Designing a nanobody against an Acinetobacter DUF4274 protein

The target is a DUF4274 domain-containing protein from Acinetobacter: MKKISNAVFTDLIDQIWLNFLQQATPEDIYQSVISSNWDGNQYLLNWILNHAEVDQAVILAIYWMSGIRYLKQYKNREEVLEKASWSIESYDYLQQLEQKYLNGFWKNQNFAYDPSHDHDEYNWVTEYAEIEIQQEIPEKMLQVLEGKHLTRSSKFEDGLPEPFLSQVWALFDEYEIEDELG

The starting nanobody, numbered sequentially and not by an antibody scheme: QVQLQESGGGLVQAGGSLRLSCTTSGLYSSNYILSWFRQAPGEEREFVGAIITSSDRTDYADSVKGRFTISRDNAKNTFYLQMNSLKTEDTAVYYCAAKSAYFIHSRRRRIYWGQGTQVTVSS

Computed backbone of the complex, before any changes:
């Protein structure tokens, strides 16, 4: 196996994500999000945050699958830093996502989405209901979106379809990462 | 192909010390929560402690606070559990685990587990 730094390995992974995203259909983006394991998908998440053509259903899926209900127990960023500092990157991402959604950054709305009845029949709205909210969830984020109903595709695993998925596995087979822990 | 492997388990007398190691491979993304858990026979798996790779902040179960310490060596892709003032009730199989710190509250996030190492504390 060839030796590689974490930074260089991450660049190789990111290039595979970019190649996928450059050809992905709106449906492919939805499938990528719902099949993500949330490990190593930061490129996808940042790409979505900056691409206004992404469907609103995708944004709501990210928002609700993220565990946002748990984070709303903190009243502001300062309290997150004080009491749950390990969550600050996720908190900052979700605050940006929420604000951009409320301000109309993503204009396309073609897919159905219901946060209380998602593609896996899961109710995100009641997740962590036992925890008191200190920061309200905006009504618009609870919206049920009408449109084309998409079901989970068996073609996607860990956010990627072939050939991109195999390309990621080939990198793990070729390289030994010397500084994984930073 | 994320892999975690524990080592350093064994037999130790009460009041003694032991250091466990967990070597990682395939962790490349960003920030992880690196954790130790333990399971005694007939018991549920129990949280022992964790370290966050971005800040080195640690957290411990009340039962081990002040006796156990987690640290890491980035150059070796290894993190450690230093166990001092060991008691017979610390006898268990100890597991290391890793999960991404990104979206840590999502119930769909994958957790990676080691195979475990036995620690036996004799009186």
């Amino acid at each position: 196996m060839k030796k590689i730094s974490n930074a260089v390995f991450t660049d190789l992974i990111d290039q595979i994500w970019l190649n996928f995203l450059q050809q992905a259909t709106p449906e492919d983006i939805y499938q990528s999000v719902i099949s993500s394991n949330w490990d190593g998908n930061q490129y996808l998440l940042n790409w979505i945050l900056n691409h206004a053509e992404v469907d609103q259903a995708v944004i709501l899926a990210i928002y609700w699958m993220s565990g946002i209900r748990y984070l709303k127990q903190y009243k502001n960023r300062e309290e997150v830093l004080e009491k749950a500092s390990w969550s600050i990157e996720s908190y900052d991402y979700l605050q940006q996502l929420e604000q951009k959604y409320l301000n109309g950054f993503w204009k396309n709305q073609n897919f159905a989405y219901d946060p209380s009845h998602d593609h896996d029949e899961y109710n995100w709205v009641t997740e962590y209901a036992e925890i008191e909210i200190q920061q309200e969830i905006p009504e618009k984020m609870l919206q049920v979106l009408e449109g084309k109903h998409l079901t989970r595709s068996s073609k996607f695993e860990d956010g990627l379809p072939e050939p991109f998925l195999s390309q990621v596995w080939a990198l793990f087979d070729e390289y030994e990462i010397e500084d994984e822990l930073g | 192909q994320v892999q975690l492997q524990e080592s350093g388990g064994g037999l130790v007398q009460a009041g003694g010390s032991l250091r466990l190691s967990c070597t990682t491979s395939g962790l490349y993304s960003s920030n992880y929560i690196l954790s130790w858990f333990r399971q005694a026979p007939g018991e549920e798996r129990e949280f022992v402690g964790a370290i966050i790779t971005s800040s080195d902040r640690t957290d411990y179960a009340d039962s081990v606070k002040g006796r156990f310490t987690i640290s890491r060596d980035n150059a070796k892709n290894t993190f450690y559990l230093q166990m001092n003032s060991l008691k017979t009730e610390d006898t268990a199989v100890y597991y290391c685990a890793a999960k991404s710190a990104y979206f840590i509250h999502s119930r769909r996030r994958r957790i990676y587990w080691g195979q475990g190492t036995q620690v036996t504390v004799s009186s």

All structures and outcomes here are computed predictions, untested by experiment.

The first design mutates the binder's tyrosine 102 to leucine, in CDR3, and the modelled interface improves greatly. Tyrosine lies against the target's Gln42, Leu45, Glu89 and Tyr93, while leucine keeps only Gln42 and Leu45. Nearby, binder Ser106 gains a hydrogen bond to target Trp38. The smaller hydrophobic side chain may let the loop settle better. This design becomes the reference, the one on which further mutations are made and against which they are judged.

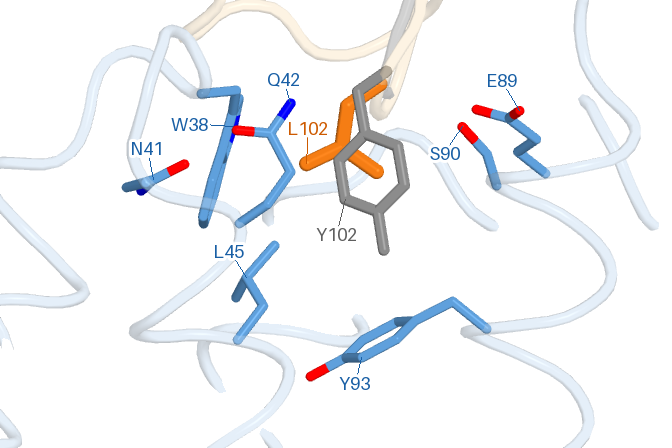
Tyrosine 102 (gray) to leucine (orange), with target Gln42, Leu45, Glu89 and Tyr93 in blue. Dashes in these pictures mark polar contacts in a single prediction; a bond that most other predictions lack is treated as absent in the text.

Next come tyrosine 28 to aspartate, alanine 50 to serine, arginine 107 to leucine and arginine 108 to proline. The modelled interface deteriorates sharply, and the binder cannot be placed reliably. In the reference, CDR1's Tyr28 rests among the target's Phe9, Ile13 and Phe172, a hydrophobic patch that probably resists a charge. Leucine also cannot keep Arg107's salt bridge to target Glu127, but no single cause is isolated.

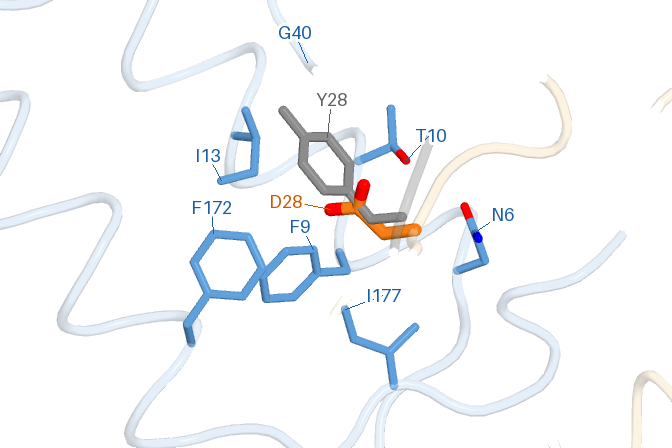
Tyrosine 28 to aspartate, overlaid on the reference pose beside target Phe9, Ile13 and Phe172.

With leucine 27 to lysine, arginine 57 to tyrosine, serine 100 to asparagine and alanine 101 to glycine, the modelled interface deteriorates. Asn100 adds a hydrogen bond to target Asp39, but Tyr57 loses the one to target Ser85. Lys27 and binder Thr24 both let go of target Glu180. These losses plausibly outweigh the gain, and the reference stands.

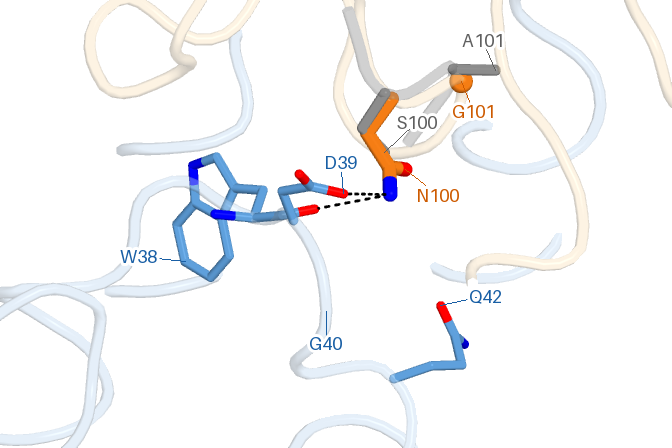
Serine 100 to asparagine and alanine 101 to glycine, near target Trp38 and Asp39.

Tyrosine 28 to threonine, made alone, causes a large deterioration in the model. Threonine still reaches target Phe172 but gives up the rest of tyrosine's contacts, including those with target Phe9 and Ile13. It seems too short to cover this patch, and the design is set aside.

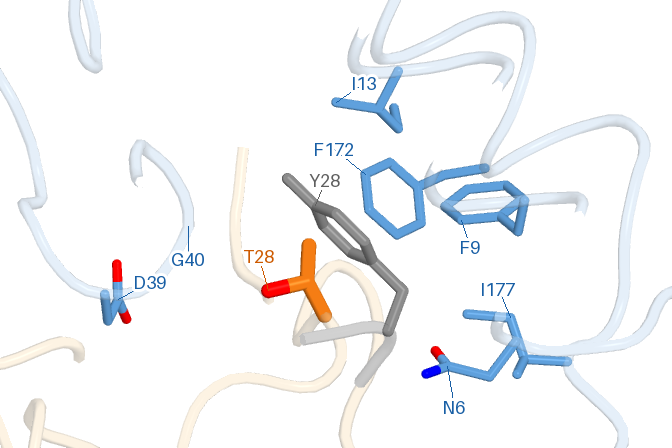
Tyrosine 28 to threonine, with target Phe9, Ile13 and Phe172.

Another design combines tyrosine 32 to serine, alanine 50 to valine, aspartate 59 to glutamate and phenylalanine 103 to methionine. Its modelled interface deteriorates severely, leaving no dependable pose. In the reference, Phe103 fills a pocket lined by the target's Trp38, Leu45, Ile62, Tyr93 and Leu94, and Tyr32 hydrogen-bonds to target Asp39. Removing either ring could be costly, though their effects cannot be separated here.

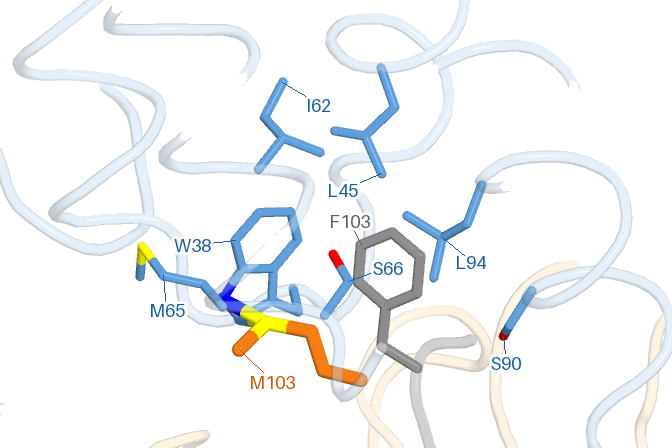
Phenylalanine 103 to methionine, among target Trp38, Leu45, Ile62 and Leu94.

Tyrosine 28 to threonine now comes with isoleucine 52 to aspartate, serine 100 to asparagine and arginine 109 to asparagine. The modelled interface improves greatly, making this the new reference. Thr28 touches target Phe9 as well as Phe172, and Asn100 hydrogen-bonds to target Asp39 while keeping serine's bond to the Trp38 backbone. Asp52 still lies against target Trp86, and position 109 stays peripheral. The contacts do not fully explain the gain. Thr28 and Asn100 each appeared in a poorer design, so their value may depend on their companions.

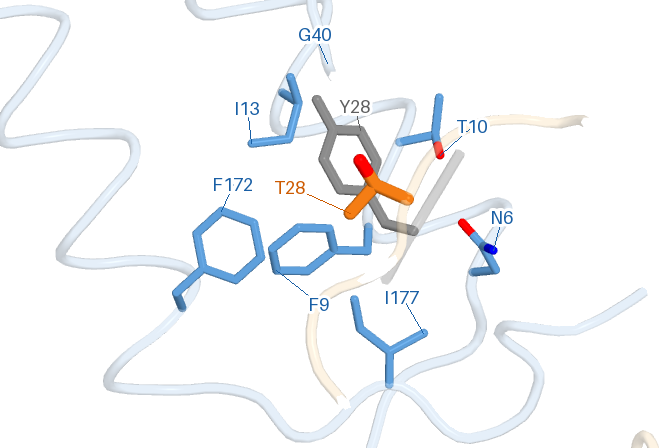
Tyrosine 28 to threonine, with target Phe9, Thr10 and Phe172.

When isoleucine 33 and isoleucine 51 both become phenylalanine, the modelled interface deteriorates. Phe33 keeps the contact with target Trp86, but Phe51 finds no lasting partner. Binder Ala50 loses Trp86, and binder Leu34 loses target Leu181. The added bulk may displace these neighbours, and neither mutation is kept.

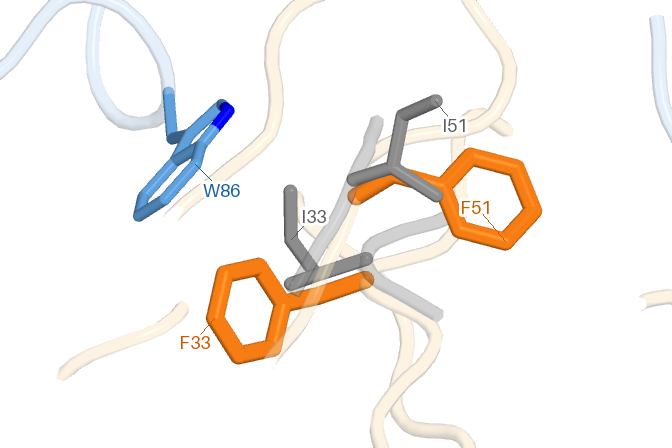
Isoleucines 33 and 51 to phenylalanine, beside target Trp86.

Serine 29 to glycine, paired with arginine 107 to proline, improves the modelled interface. Gly29 gives up a hydrogen bond to target Asp39. Pro107 gives up the salt bridge to target Glu127, resting against that residue and target Trp124. Glycine frees a backbone and proline restricts one, so better loop shapes may repay the lost polar contacts. Both mutations pass into the reference.

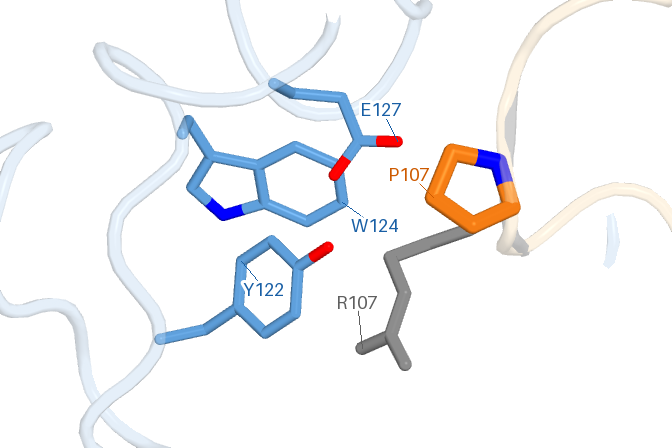
Arginine 107 to proline, with target Tyr122, Trp124 and Glu127.

Phenylalanine 103 to isoleucine follows, and the modelled interface deteriorates so far that no trustworthy pose remains. This single mutation shows that being hydrophobic is not enough. The target pocket between Trp38, Leu45, Ile62 and Leu94 appears to need the reach and flat face of a ring, which a shorter, branched side chain lacks.

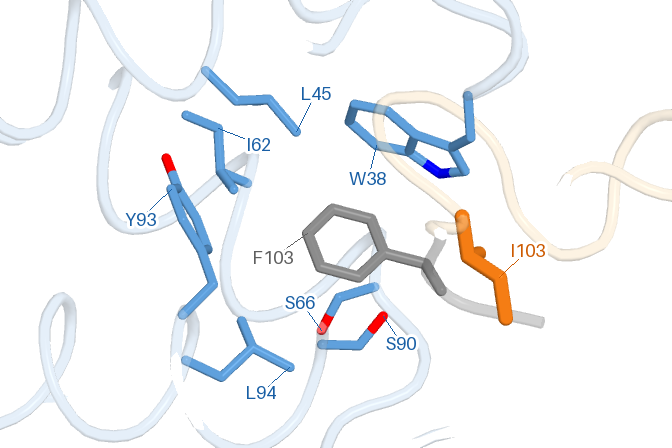
Phenylalanine 103 to isoleucine, overlaid on the reference pose among target Trp38, Leu45, Ile62 and Leu94.

A steep deterioration in the model follows aspartate 59 to arginine with asparagine 100 to glycine. The binder's placement becomes uncertain, so only the old contacts offer clues. Asp59 lies against target Trp86, and Asn100 hydrogen-bonds to target Asp39. Reversing the charge at the first site or deleting the side chain at the second could be responsible.

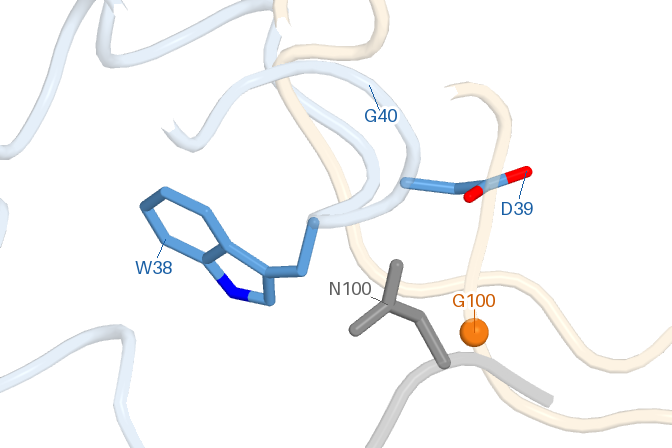
Asparagine 100 to glycine, overlaid on the reference pose near target Trp38, Asp39 and Gly40.

Mutating leucine 27 to proline and threonine 53 to isoleucine makes the modelled interface deteriorate markedly. In the reference, binder residues 24 to 27 cradle target Glu180 with hydrogen bonds, mostly from the backbone. All of these vanish as Pro27 shifts to target Phe9 and Phe172. Proline has no backbone NH to offer a carboxylate, which is a likely cause, although Ile53 also loses threonine's contact with target Leu181.

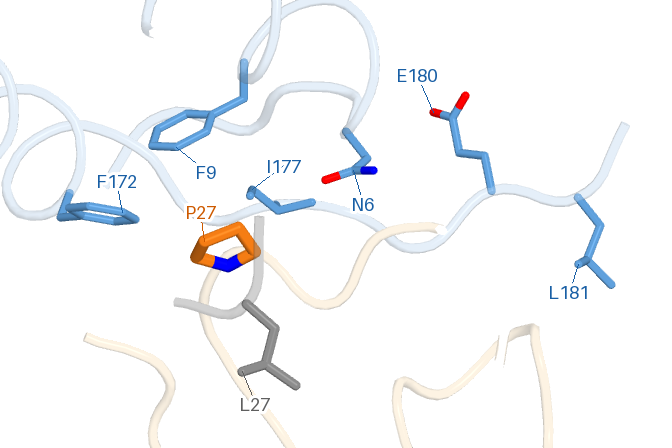
Leucine 27 to proline, with target Phe9, Phe172 and Glu180.

Arginine 110 to lysine leaves the modelled interface essentially unchanged. Lysine keeps the packing and the backbone hydrogen bond with target Asn37 but loses the salt bridge to target Asp158. That bridge apparently adds little, at least while the positive charge remains. The reference retains arginine.

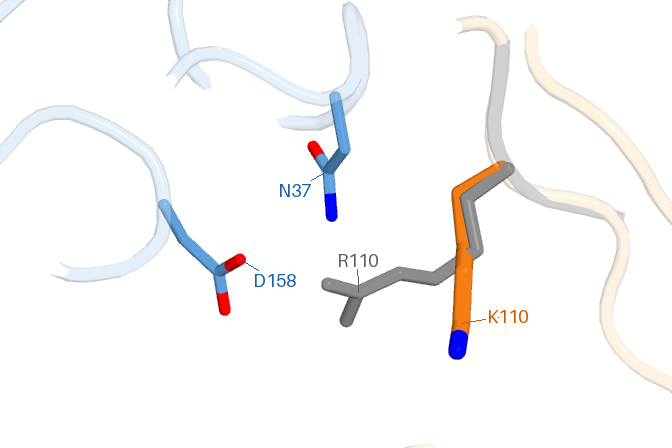
Arginine 110 to lysine, with target Asn37 and Asp158.

The next design carries asparagine 100 to serine, leucine 102 to tyrosine, isoleucine 104 to alanine and asparagine 109 to arginine, and its modelled interface deteriorates greatly. Ser100 lacks the hydrogen bond to target Asp39, Tyr102 again spreads onto target Glu89 and Tyr93, and binder Ala101 loses its backbone bond to target Ser90. The result agrees with the earlier preference for Leu102, without isolating it.

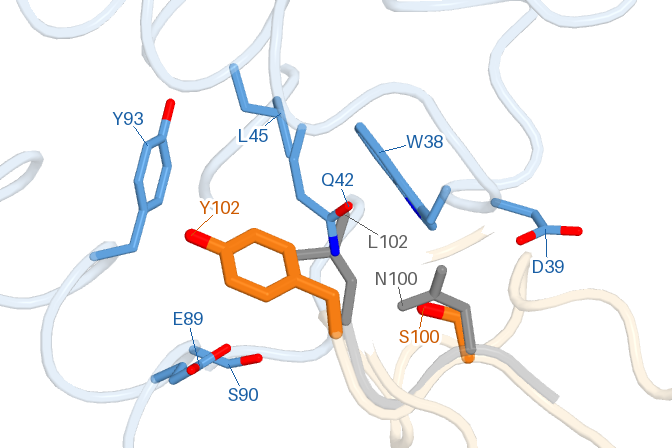
Leucine 102 to tyrosine and asparagine 100 to serine, with target Asp39, Leu45, Glu89 and Tyr93.

Glycine 26 to valine, asparagine 100 to methionine, phenylalanine 103 to isoleucine and asparagine 109 to leucine together bring a severe deterioration, with no credible modelled pose. Ile103 had that effect alone and may suffice here. Methionine also lacks asparagine's hydrogen-bond donor for target Asp39, and valine may distort the backbone around target Glu180.

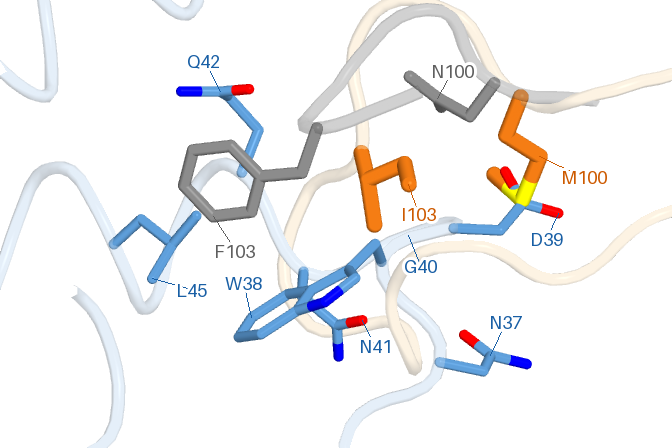
Phenylalanine 103 to isoleucine and asparagine 100 to methionine, overlaid on the reference pose near target Trp38, Asp39 and Leu45.

With tyrosine 32 to threonine and arginine 108 to tyrosine, the modelled interface deteriorates sharply and the pose is unresolved. Arg108 lies against target Trp124 and near the like charge of target Arg152, so a neutral ring might seem attractive. Any relief may be outweighed by a poor fit there, or by losing Tyr32's packing and hydrogen bond with target Asp39.

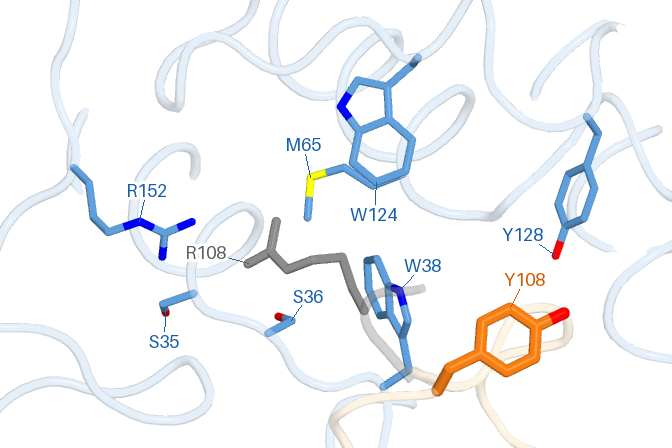
Arginine 108 to tyrosine, overlaid on the reference pose near target Trp38, Trp124 and Arg152.

The best design overall is the reference carrying Thr28, Gly29, Asp52, Asn100, Leu102, Pro107 and Asn109, whose interface is confidently predicted and greatly improved over the start: QVQLQESGGGLVQAGGSLRLSCTTSGLTGSNYILSWFRQAPGEEREFVGAIDTSSDRTDYADSVKGRFTISRDNAKNTFYLQMNSLKTEDTAVYYCAAKNALFIHSPRNRIYWGQGTQVTVSS

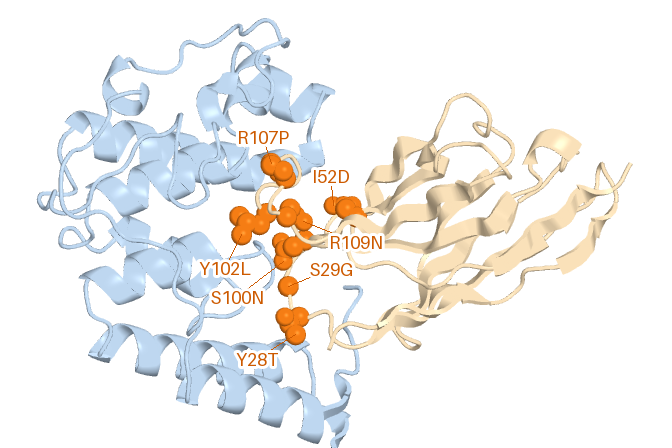
The final complex, with the target pale blue, the binder pale orange and the mutated side chains as orange spheres.

Against this target, the predictions favor a CDR3 anchored by an aromatic Phe103 in the pocket formed by target Trp38, Leu45, Ile62 and Leu94, with a compact leucine beside it at 102. They favor hydrogen-bond donors for target Asp39, supplied by binder Tyr32 and Asn100, and an intact binder backbone from 24 to 27 around target Glu180. Binder position 28 should reach target Phe9 and Phe172, which tyrosine does and threonine does only alongside other mutations. Gly29 and Pro107 are favored as a pair.

The clearest things to avoid in the binder are isoleucine at 103, tyrosine in place of Leu102, and threonine introduced alone at 28. Designs with several mutations also warn, less decisively, against proline at 27, a charge at 28, small residues at 32, bulky rings at 33 and 51, and the loss of asparagine at 100.